Substitutions in a nanobody against a Bet v I/Major latex protein domain

The nanobody covers a largely hydrophobic surface, formed by helices, strands and loops and dotted with charged side chains, on a Bet v I/Major latex protein domain-containing protein from Mesangiospermae. All structures and changes in binding described here are computed, and none has been checked by experiment.

Target sequence: MVAGSFSNDYESPIAVDRLWKAGVLDAHVLMPTLLPEFVASAGVVEGDGGVGTVKQFNFTEVVKEHGFVKDRVDVLDAENHVFKYSVVEGGLLGSRLKSYSYELKFEAAADGGSKGKLTVEYDTVDDSLLTGEEEGKLTFGLVAMMKALEGYLQANPALYA

Starting nanobody: QVQLVESGGGLVQAGGSLRLSCAASGFTFPIHAMAWYRQAPGKQRELVAAIFLRDSTDYADFVKGRFTISRGNAKNTVYLQMNSLSVEDTAVYYCATATPAGFYDAEFYWGQGTQVTVSS

The two are predicted to dock like this:
């Protein structure tokens, strides 16, 4: 078991408050609608939306090895736009990773959009760190969901305004 | 079977323009993302541009507004419009796509590549 961490910067044309409301607070509402070929259903299975809330995302059969993931909200700091969550069931738990968690931090950009940092912290099952390729695969789904959301918000400027 | 076919490469003088095309076929579901990568001799393959569902985009820093990725009218077709080309843009350009994945298990598919050569 080896502990590791990595971060990626990202940029978005979407204002930080819109990205927070849609992408953090309402992600489980939006993803089955925005990505129905990949996300079959999603919702809150425990909690009221605050810290300690568990959300479940159920994937379609196109996701080969894992039909669902449960995420627990660890930090939900609306003032500073910091969102942390841990995978507590499903996903890569028990296969490649013993534990893993995500942190999204957003900041307003000078041009009216957002800039941010995606950080992943993990413990592996074996004694090897994730490779750069594995790190990319670990974040791809989240990045793809965020980018689909950005496209949706650009096409619907009144939503989450 | 998934296939990606690039076209539009060739020889161009510095300052010139090229438009690359990529057509993807063999998918049974909408493609989540399509991207252009490039590889110069002796270098690692690097991202140039990506386009996602609902047409949000991502560009490498070296693009600096010179290139534009877009989708075609036909499903699973993307273009890369490359303007203000310089000799540093000389590389094989690859079209890529990822299969849909949950939060981790993505598979990437690659085309054969198309050569872009920028002469000074």
């Amino acid at each position: 078991m080896v502990a590791g961490s990595f971060s990626n910067d990202y940029e978005s044309p979407i204002a930080v408050d819109r990205l927070w409301k849609a992408g953090v607070l309402d992600a489980h509402v939006l993803m089955p609608t925005l990505l129905p070929e990949f996300v079959a259903s999603a919702g809150v299975v425990e909690g009221d939306g605050g810290v300690g809330t568990v959300k479940q995302f159920n994937f379609t059969e196109v996701v080969k090895e894992h039909g669902f993931v449960k995420d627990r909200v660890d930090v939900l700091d609306a003032e500073n736009h910091v969102f942390k969550y841990s995978v507590v069931e499903g996903g890569l738990l028990g296969s490649r990773l013993k534990s893993y968690s995500y942190e999204l931090k957003f900041e307003a950009a000078a041009d009216g959009g957002s800039k941010g940092k995606l950080t992943v912290e993990y413990d592996t099952v074996d004694d090897s760190l994730l490779t750069g390729e594995e790190e990319g695969k670990l974040t791809f789904g989240l990045v793809a969901m965020m980018k689909a959301l950005e496209g949706y918000l650009q096409a619907n400027p009144a939503l989450y305004a | 079977q998934v296939q990606l076919v690039e076209s539009g490469g060739g020889l161009v003088q510095a300052g010139g323009s090229l438009r690359l095309s990529c057509a993807a076929s063999g998918f049974t579901f909408p493609i989540h993302a399509m991207a252009w990568y490039r590889q110069a001799p002796g270098k690692q393959r690097e991202l140039v541009a990506a386009i996602f569902l609902r047409d949000s985009t991502d560009y490498a820093d070296f693009v600096k507004g010179r290139f534009t990725i877009s989708r075609g009218n036909a499903k699973n077709t993307v273009y890369l419009q490359m303007n203000s080309l310089s000799v540093e843009d000389t590389a094989v350009y690859y079209c890529a796509t990822a299969t849909p994945a949950g939060f981790y298990d993505a598979e990437f598919y690659w085309g054969q590549g198309t050569q872009v050569t920028v002469s000074s």

Numbering is sequential along each chain, not by an antibody scheme. Each variant is built on and compared with the parent sequence, the best design up to that point.

The first variant combines p.Gly102Tyr and p.Ala106Glu in CDR3, where the glycine grazes target Phe59 and Val63 and the alanine rests on target Phe140. It ranks worse and is set aside. No reliable binding arrangement emerges, so the cause is uncertain, though added bulk or a charge beside an aromatic ring could contribute.

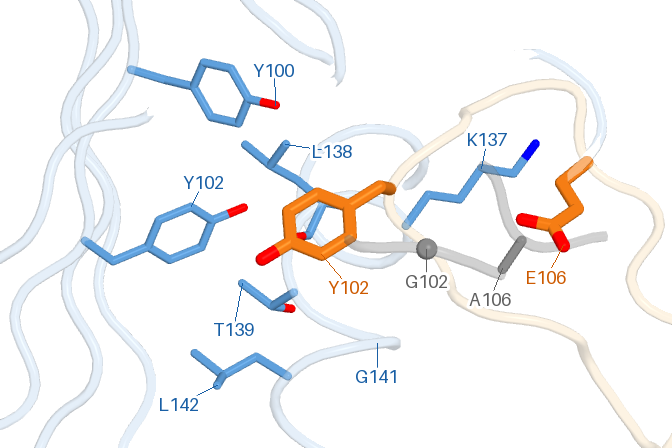
Substitutions p.Gly102Tyr and p.Ala106Glu are overlaid on the parent pose near target Tyr100, Lys137 and Leu138, with old side chains gray, new ones orange and target residues blue. Here and below, any dashes link polar atoms that lie close in one sampled model; the text counts only contacts that most of the models share.

In CDR1, p.His32Ile replaces a histidine lying against target Leu35, Phe38 and Ala144. The variant ranks higher and becomes the parent sequence. The isoleucine keeps target Phe38 and Ala144 and exchanges Leu35 for Phe140. An aliphatic side chain probably suits this nonpolar patch better than a polar imidazole.

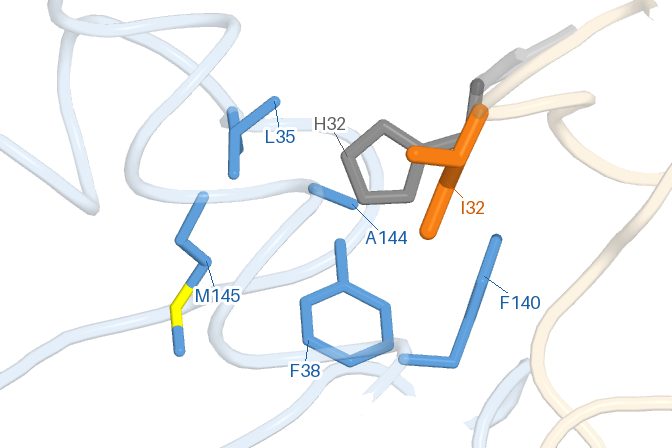
Substitution p.His32Ile is shown with target Leu35, Phe38, Phe140 and Ala144.

The CDR2 pair p.Arg54Thr and p.Ser56Ala alters an arginine touching target Leu34 and Gly151 and a serine hydrogen-bonded to the backbone of target Lys147. This variant underperforms in silico and is dropped. The threonine makes only glancing contact, and the alanine still touches Lys147 but loses the hydrogen bond. Binder Ile32 also loses target Phe140. These losses apparently outweigh new contacts from binder Ala50 to target Phe140 and binder Asp105 to target Leu92.

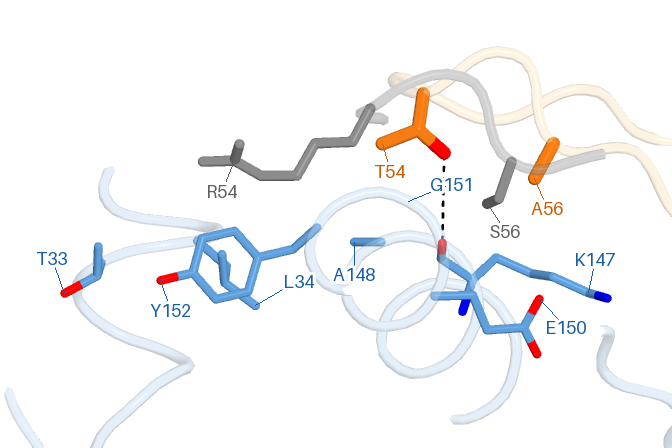
Substitutions p.Arg54Thr and p.Ser56Ala appear with target Leu34, Lys147 and Gly151.

Also in CDR2, p.Leu53Phe enlarges a residue that sits against target Leu35. It ranks lower, and the leucine stays. The phenylalanine merely brushes target Ala148, while binder Ile32 loses target Phe140, suggesting that the ring fits poorly and disturbs neighboring packing.

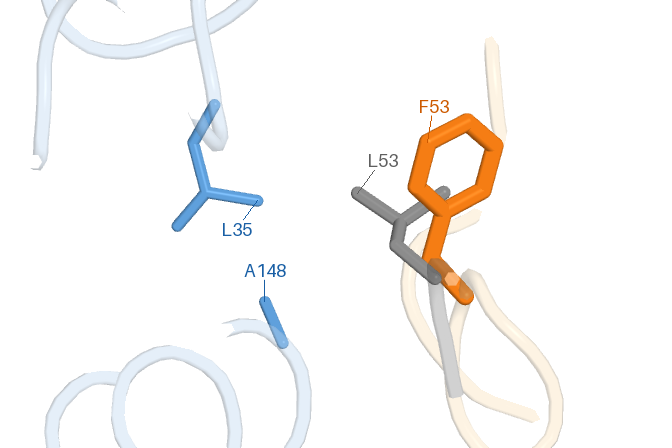
Substitution p.Leu53Phe is drawn beside target Leu35 and Ala148.

The next variant carries p.Arg54Leu and p.Tyr104Asp. The CDR2 arginine contacts target Leu34 and Gly151; the CDR3 tyrosine lies on target Val69, Val87 and Tyr102 and hydrogen-bonds to target Asp71. The pair is predicted to stabilize the complex, and both substitutions are carried forward. The leucine meets target Gly151 and Tyr152, the aspartate touches target Leu92 and hydrogen-bonds to target Tyr100, and binder Pro30 gains target Phe38. Either nonpolar packing on the helix or the new hydrogen bond could account for the gain.

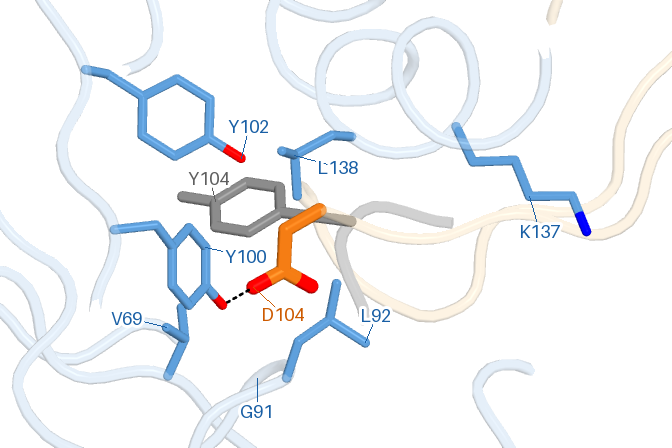
Substitution p.Tyr104Asp is shown among target Val69, Leu92, Tyr100 and Tyr102.

In CDR3, p.Phe103Ile accompanies p.Asp104Gly. The phenylalanine contacts target Phe57 and Phe59 and shares a backbone hydrogen bond with target Gly141, while the aspartate engages target Leu92 and Tyr100. The combination ranks worse and is not kept. The isoleucine finds target Phe59, Val69 and Met145, but the glycine hardly reaches the target. Loss of the aspartate's hydrogen bond and a looser loop are plausible causes, although neither substitution is tested alone.

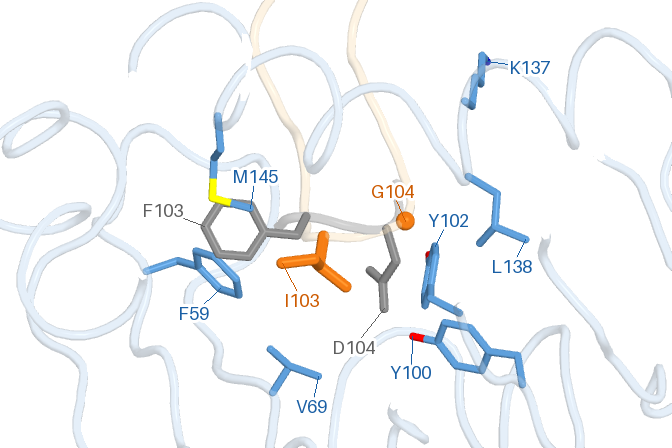
Substitutions p.Phe103Ile and p.Asp104Gly appear with target Phe59, Val69, Tyr100 and Met145.

With p.Leu54Ile, an isomer replaces the CDR2 leucine resting on target Gly151 and Tyr152. The variant ranks far lower, leaving the parent sequence unchanged. It cannot be placed confidently on the target, so contacts offer no explanation. Branching at the beta carbon, shared with the earlier threonine, may be poorly tolerated here.

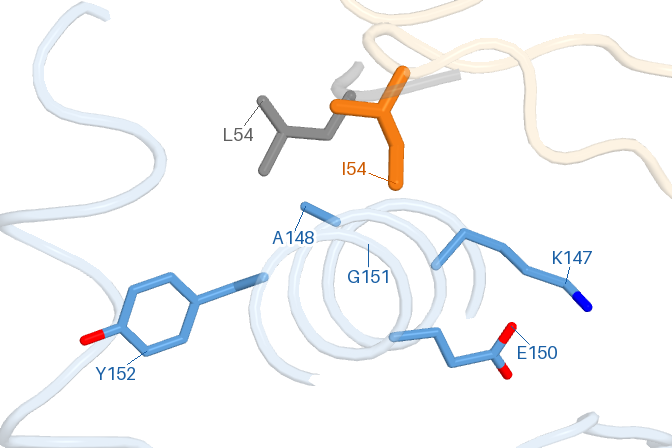
Substitution p.Leu54Ile is drawn near target Ala148, Gly151 and Tyr152.

Another variant joins p.Pro30Trp in CDR1 to p.Asp104Ile in CDR3. The proline lies against target Glu37 and Phe38, and the aspartate hydrogen-bonds to target Tyr100. In silico the pair underperforms by a wide margin and is discarded. No dependable pose is obtained. A bulky indole replacing a rigid proline could be responsible, as could removal of the polar contact.

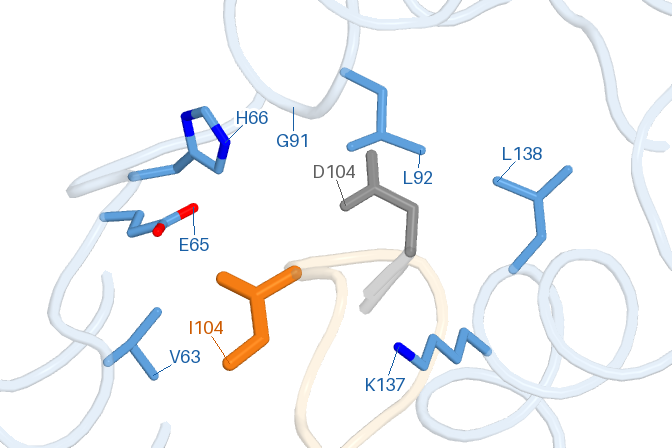
Substitution p.Asp104Ile is overlaid on the parent pose near target His66, Leu92 and Leu138.

Substitution p.Gly102Leu adds a side chain where CDR3 skims target Phe59 and Val63. The ranking is essentially unchanged, and the glycine is retained. The leucine only grazes target Val63, so its extra surface seems to go unused. Elsewhere, binder Ile32 gains target Leu35, and binder Asp105 loses a backbone hydrogen bond to target Lys137.

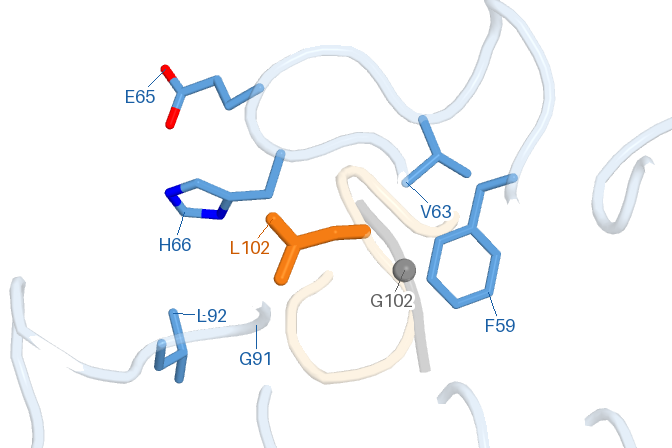
Substitution p.Gly102Leu is shown with target Phe59, Val63 and His66.

The CDR3 substitutions p.Phe103Val and p.Ala106Gly shrink two residues, the first touching target Phe57 and Phe59 and the second target Phe140. Together they are predicted to destabilize the complex, and neither is adopted. Neither new residue holds a steady contact, and binder Pro100 loses target Phe140. The loop probably has too little nonpolar surface left to settle against these rings.

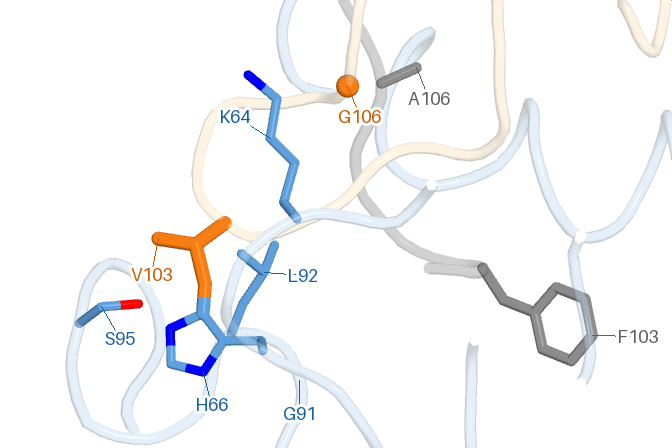
Substitutions p.Phe103Val and p.Ala106Gly appear near target Lys64, His66 and Leu92, with the parent overlaid on the new pose.

In the same loop, p.Pro100Val and p.Asp104Met replace a proline lying on target Phe38 and Phe140 and the aspartate bonded to target Tyr100. This variant ranks about level with the parent sequence, which stands. The valine contacts target Phe38 and Val63, and the methionine target Leu142. Binder Glu107 gains a salt bridge to target Lys137, while binder Asp105 loses its backbone bond to that lysine and binder Leu54 loses target Gly151. Gains and losses appear to cancel, so the aspartate's hydrogen bond is not indispensable.

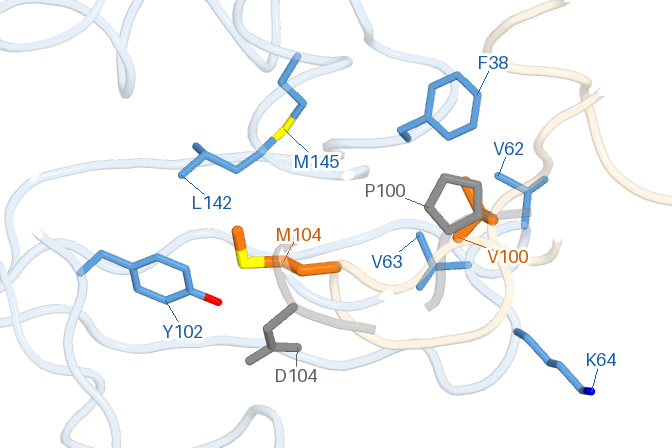
Substitutions p.Pro100Val and p.Asp104Met are drawn with target Phe38, Val63 and Leu142.

Substitution p.Phe103Tyr adds a hydroxyl to the CDR3 ring that contacts target Phe57 and Phe59. Predicted binding hardly changes, and the parent sequence is kept. The tyrosine lies against target Phe59 and Val69, which suggests that comparable hydrophobic packing survives the added polarity.

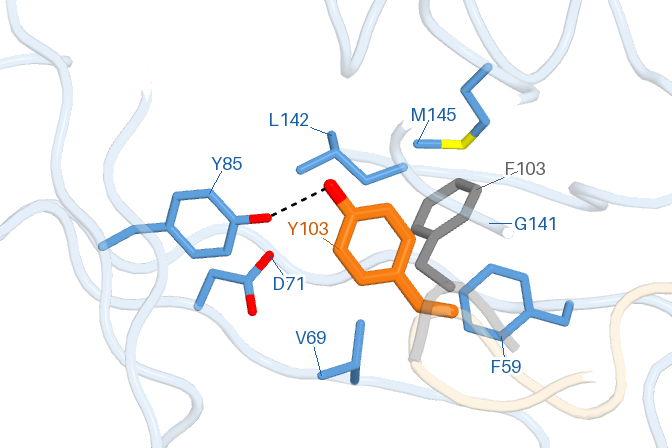
Substitution p.Phe103Tyr is shown among target Phe59, Val69 and Asp71.

The pairing of p.Leu54Tyr with p.Phe103Ile changes the CDR2 contact with target Gly151 and Tyr152 and the CDR3 contact with target Phe57 and Phe59. It outperforms the parent sequence in silico and replaces it. The tyrosine keeps both helix contacts, adds target Leu34 and Ala148, and hydrogen-bonds to the Leu34 backbone. The isoleucine nestles among target Phe59, Gly67, Phe68, Val69 and Gly91. Binder Ser56, Pro100 and Asp104 gain target Glu150, Val63 and Leu138, respectively, although binder Ala33 loses target Phe140 and binder Asp105 its backbone bond. Broader packing in both loops probably helps, but the credit cannot be divided.

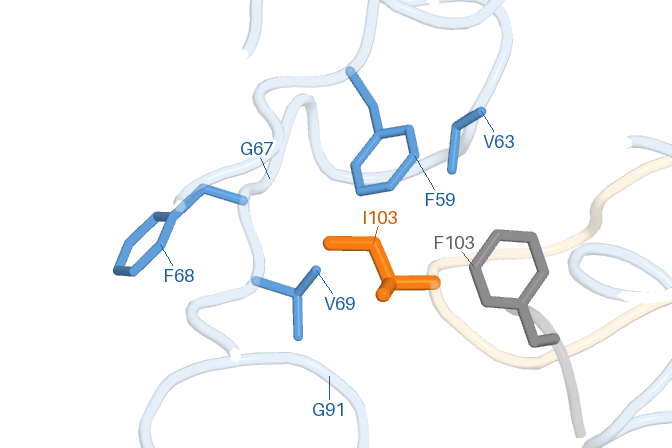
Substitution p.Phe103Ile appears with target Phe59, Phe68, Val69 and Gly91, with the parent overlaid on the new pose.

Substitution p.Asp105Glu lengthens a CDR3 side chain that only brushes target Lys137. The two designs rank much alike, and the aspartate remains. The glutamate lies near the like charge of target Glu65, so the extra reach apparently finds no useful partner.

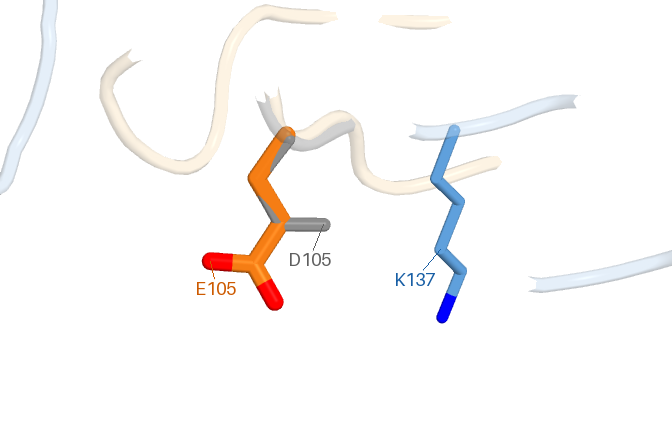
Substitution p.Asp105Glu is drawn beside target Lys137.

A further variant carries p.Ile32Val and p.Asp104Ile. The CDR1 isoleucine contacts target Phe38, Phe140 and Ala144, and the CDR3 aspartate now hydrogen-bonds to target Tyr100 and Tyr102. The variant ranks far worse and is rejected. The valine no longer reaches target Ala144, and the new isoleucine touches target His66 and Leu92 without those hydrogen bonds. Binder Phe29, Pro100 and Ile103 lose target Val62, Val63 and Phe68, respectively, suggesting a wider loosening to which either substitution may contribute.

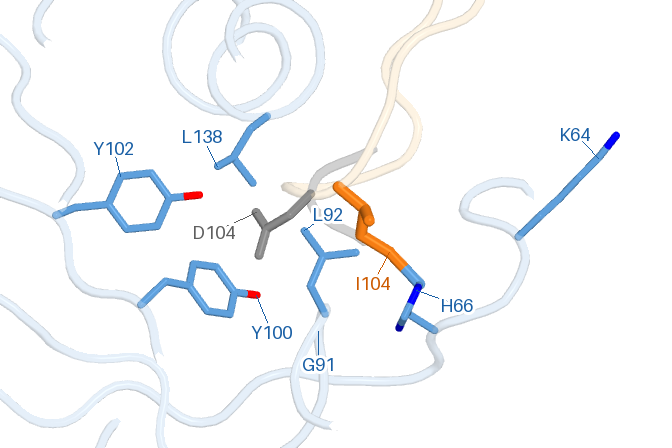
Substitution p.Asp104Ile is shown with target His66, Leu92, Tyr100 and Tyr102.

The best design overall carries p.His32Ile, p.Arg54Tyr, p.Phe103Ile and p.Tyr104Asp. It ranks far higher than the starting nanobody, and its interface is predicted with moderate confidence.

Final nanobody: QVQLVESGGGLVQAGGSLRLSCAASGFTFPIIAMAWYRQAPGKQRELVAAIFLYDSTDYADFVKGRFTISRGNAKNTVYLQMNSLSVEDTAVYYCATATPAGIDDAEFYWGQGTQVTVSS

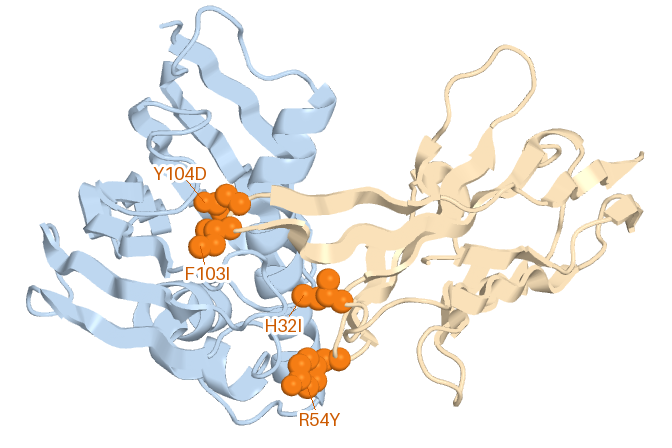
The final complex is shown with the target pale blue, the binder pale orange and side chains that differ from the start as orange spheres.

For this target, the predictions favor hydrophobic packing supported by well-placed hydrogen bonds. Binder position 32 suits isoleucine against target Phe38, Phe140 and Ala144, the only gain traced to a single substitution. Position 54 suits leucine or tyrosine against target Gly151 and Tyr152, with tyrosine also reaching the Leu34 backbone. Nearby, binder Phe52, Ser56 and Asp58 hold target Lys147 through packing, a backbone hydrogen bond and a salt bridge. Position 103 accommodates isoleucine or an aromatic ring beside target Phe59, and position 104 favors aspartate facing target Tyr100 and Tyr102, although methionine is tolerated in one combination. The predictions disfavor beta-branching at binder position 54 and phenylalanine at 53. On the less direct evidence of paired substitutions, they also argue against glycine or isoleucine at 104, valine at 32 or 103, tryptophan at 30, and glutamate or glycine in place of binder Ala106.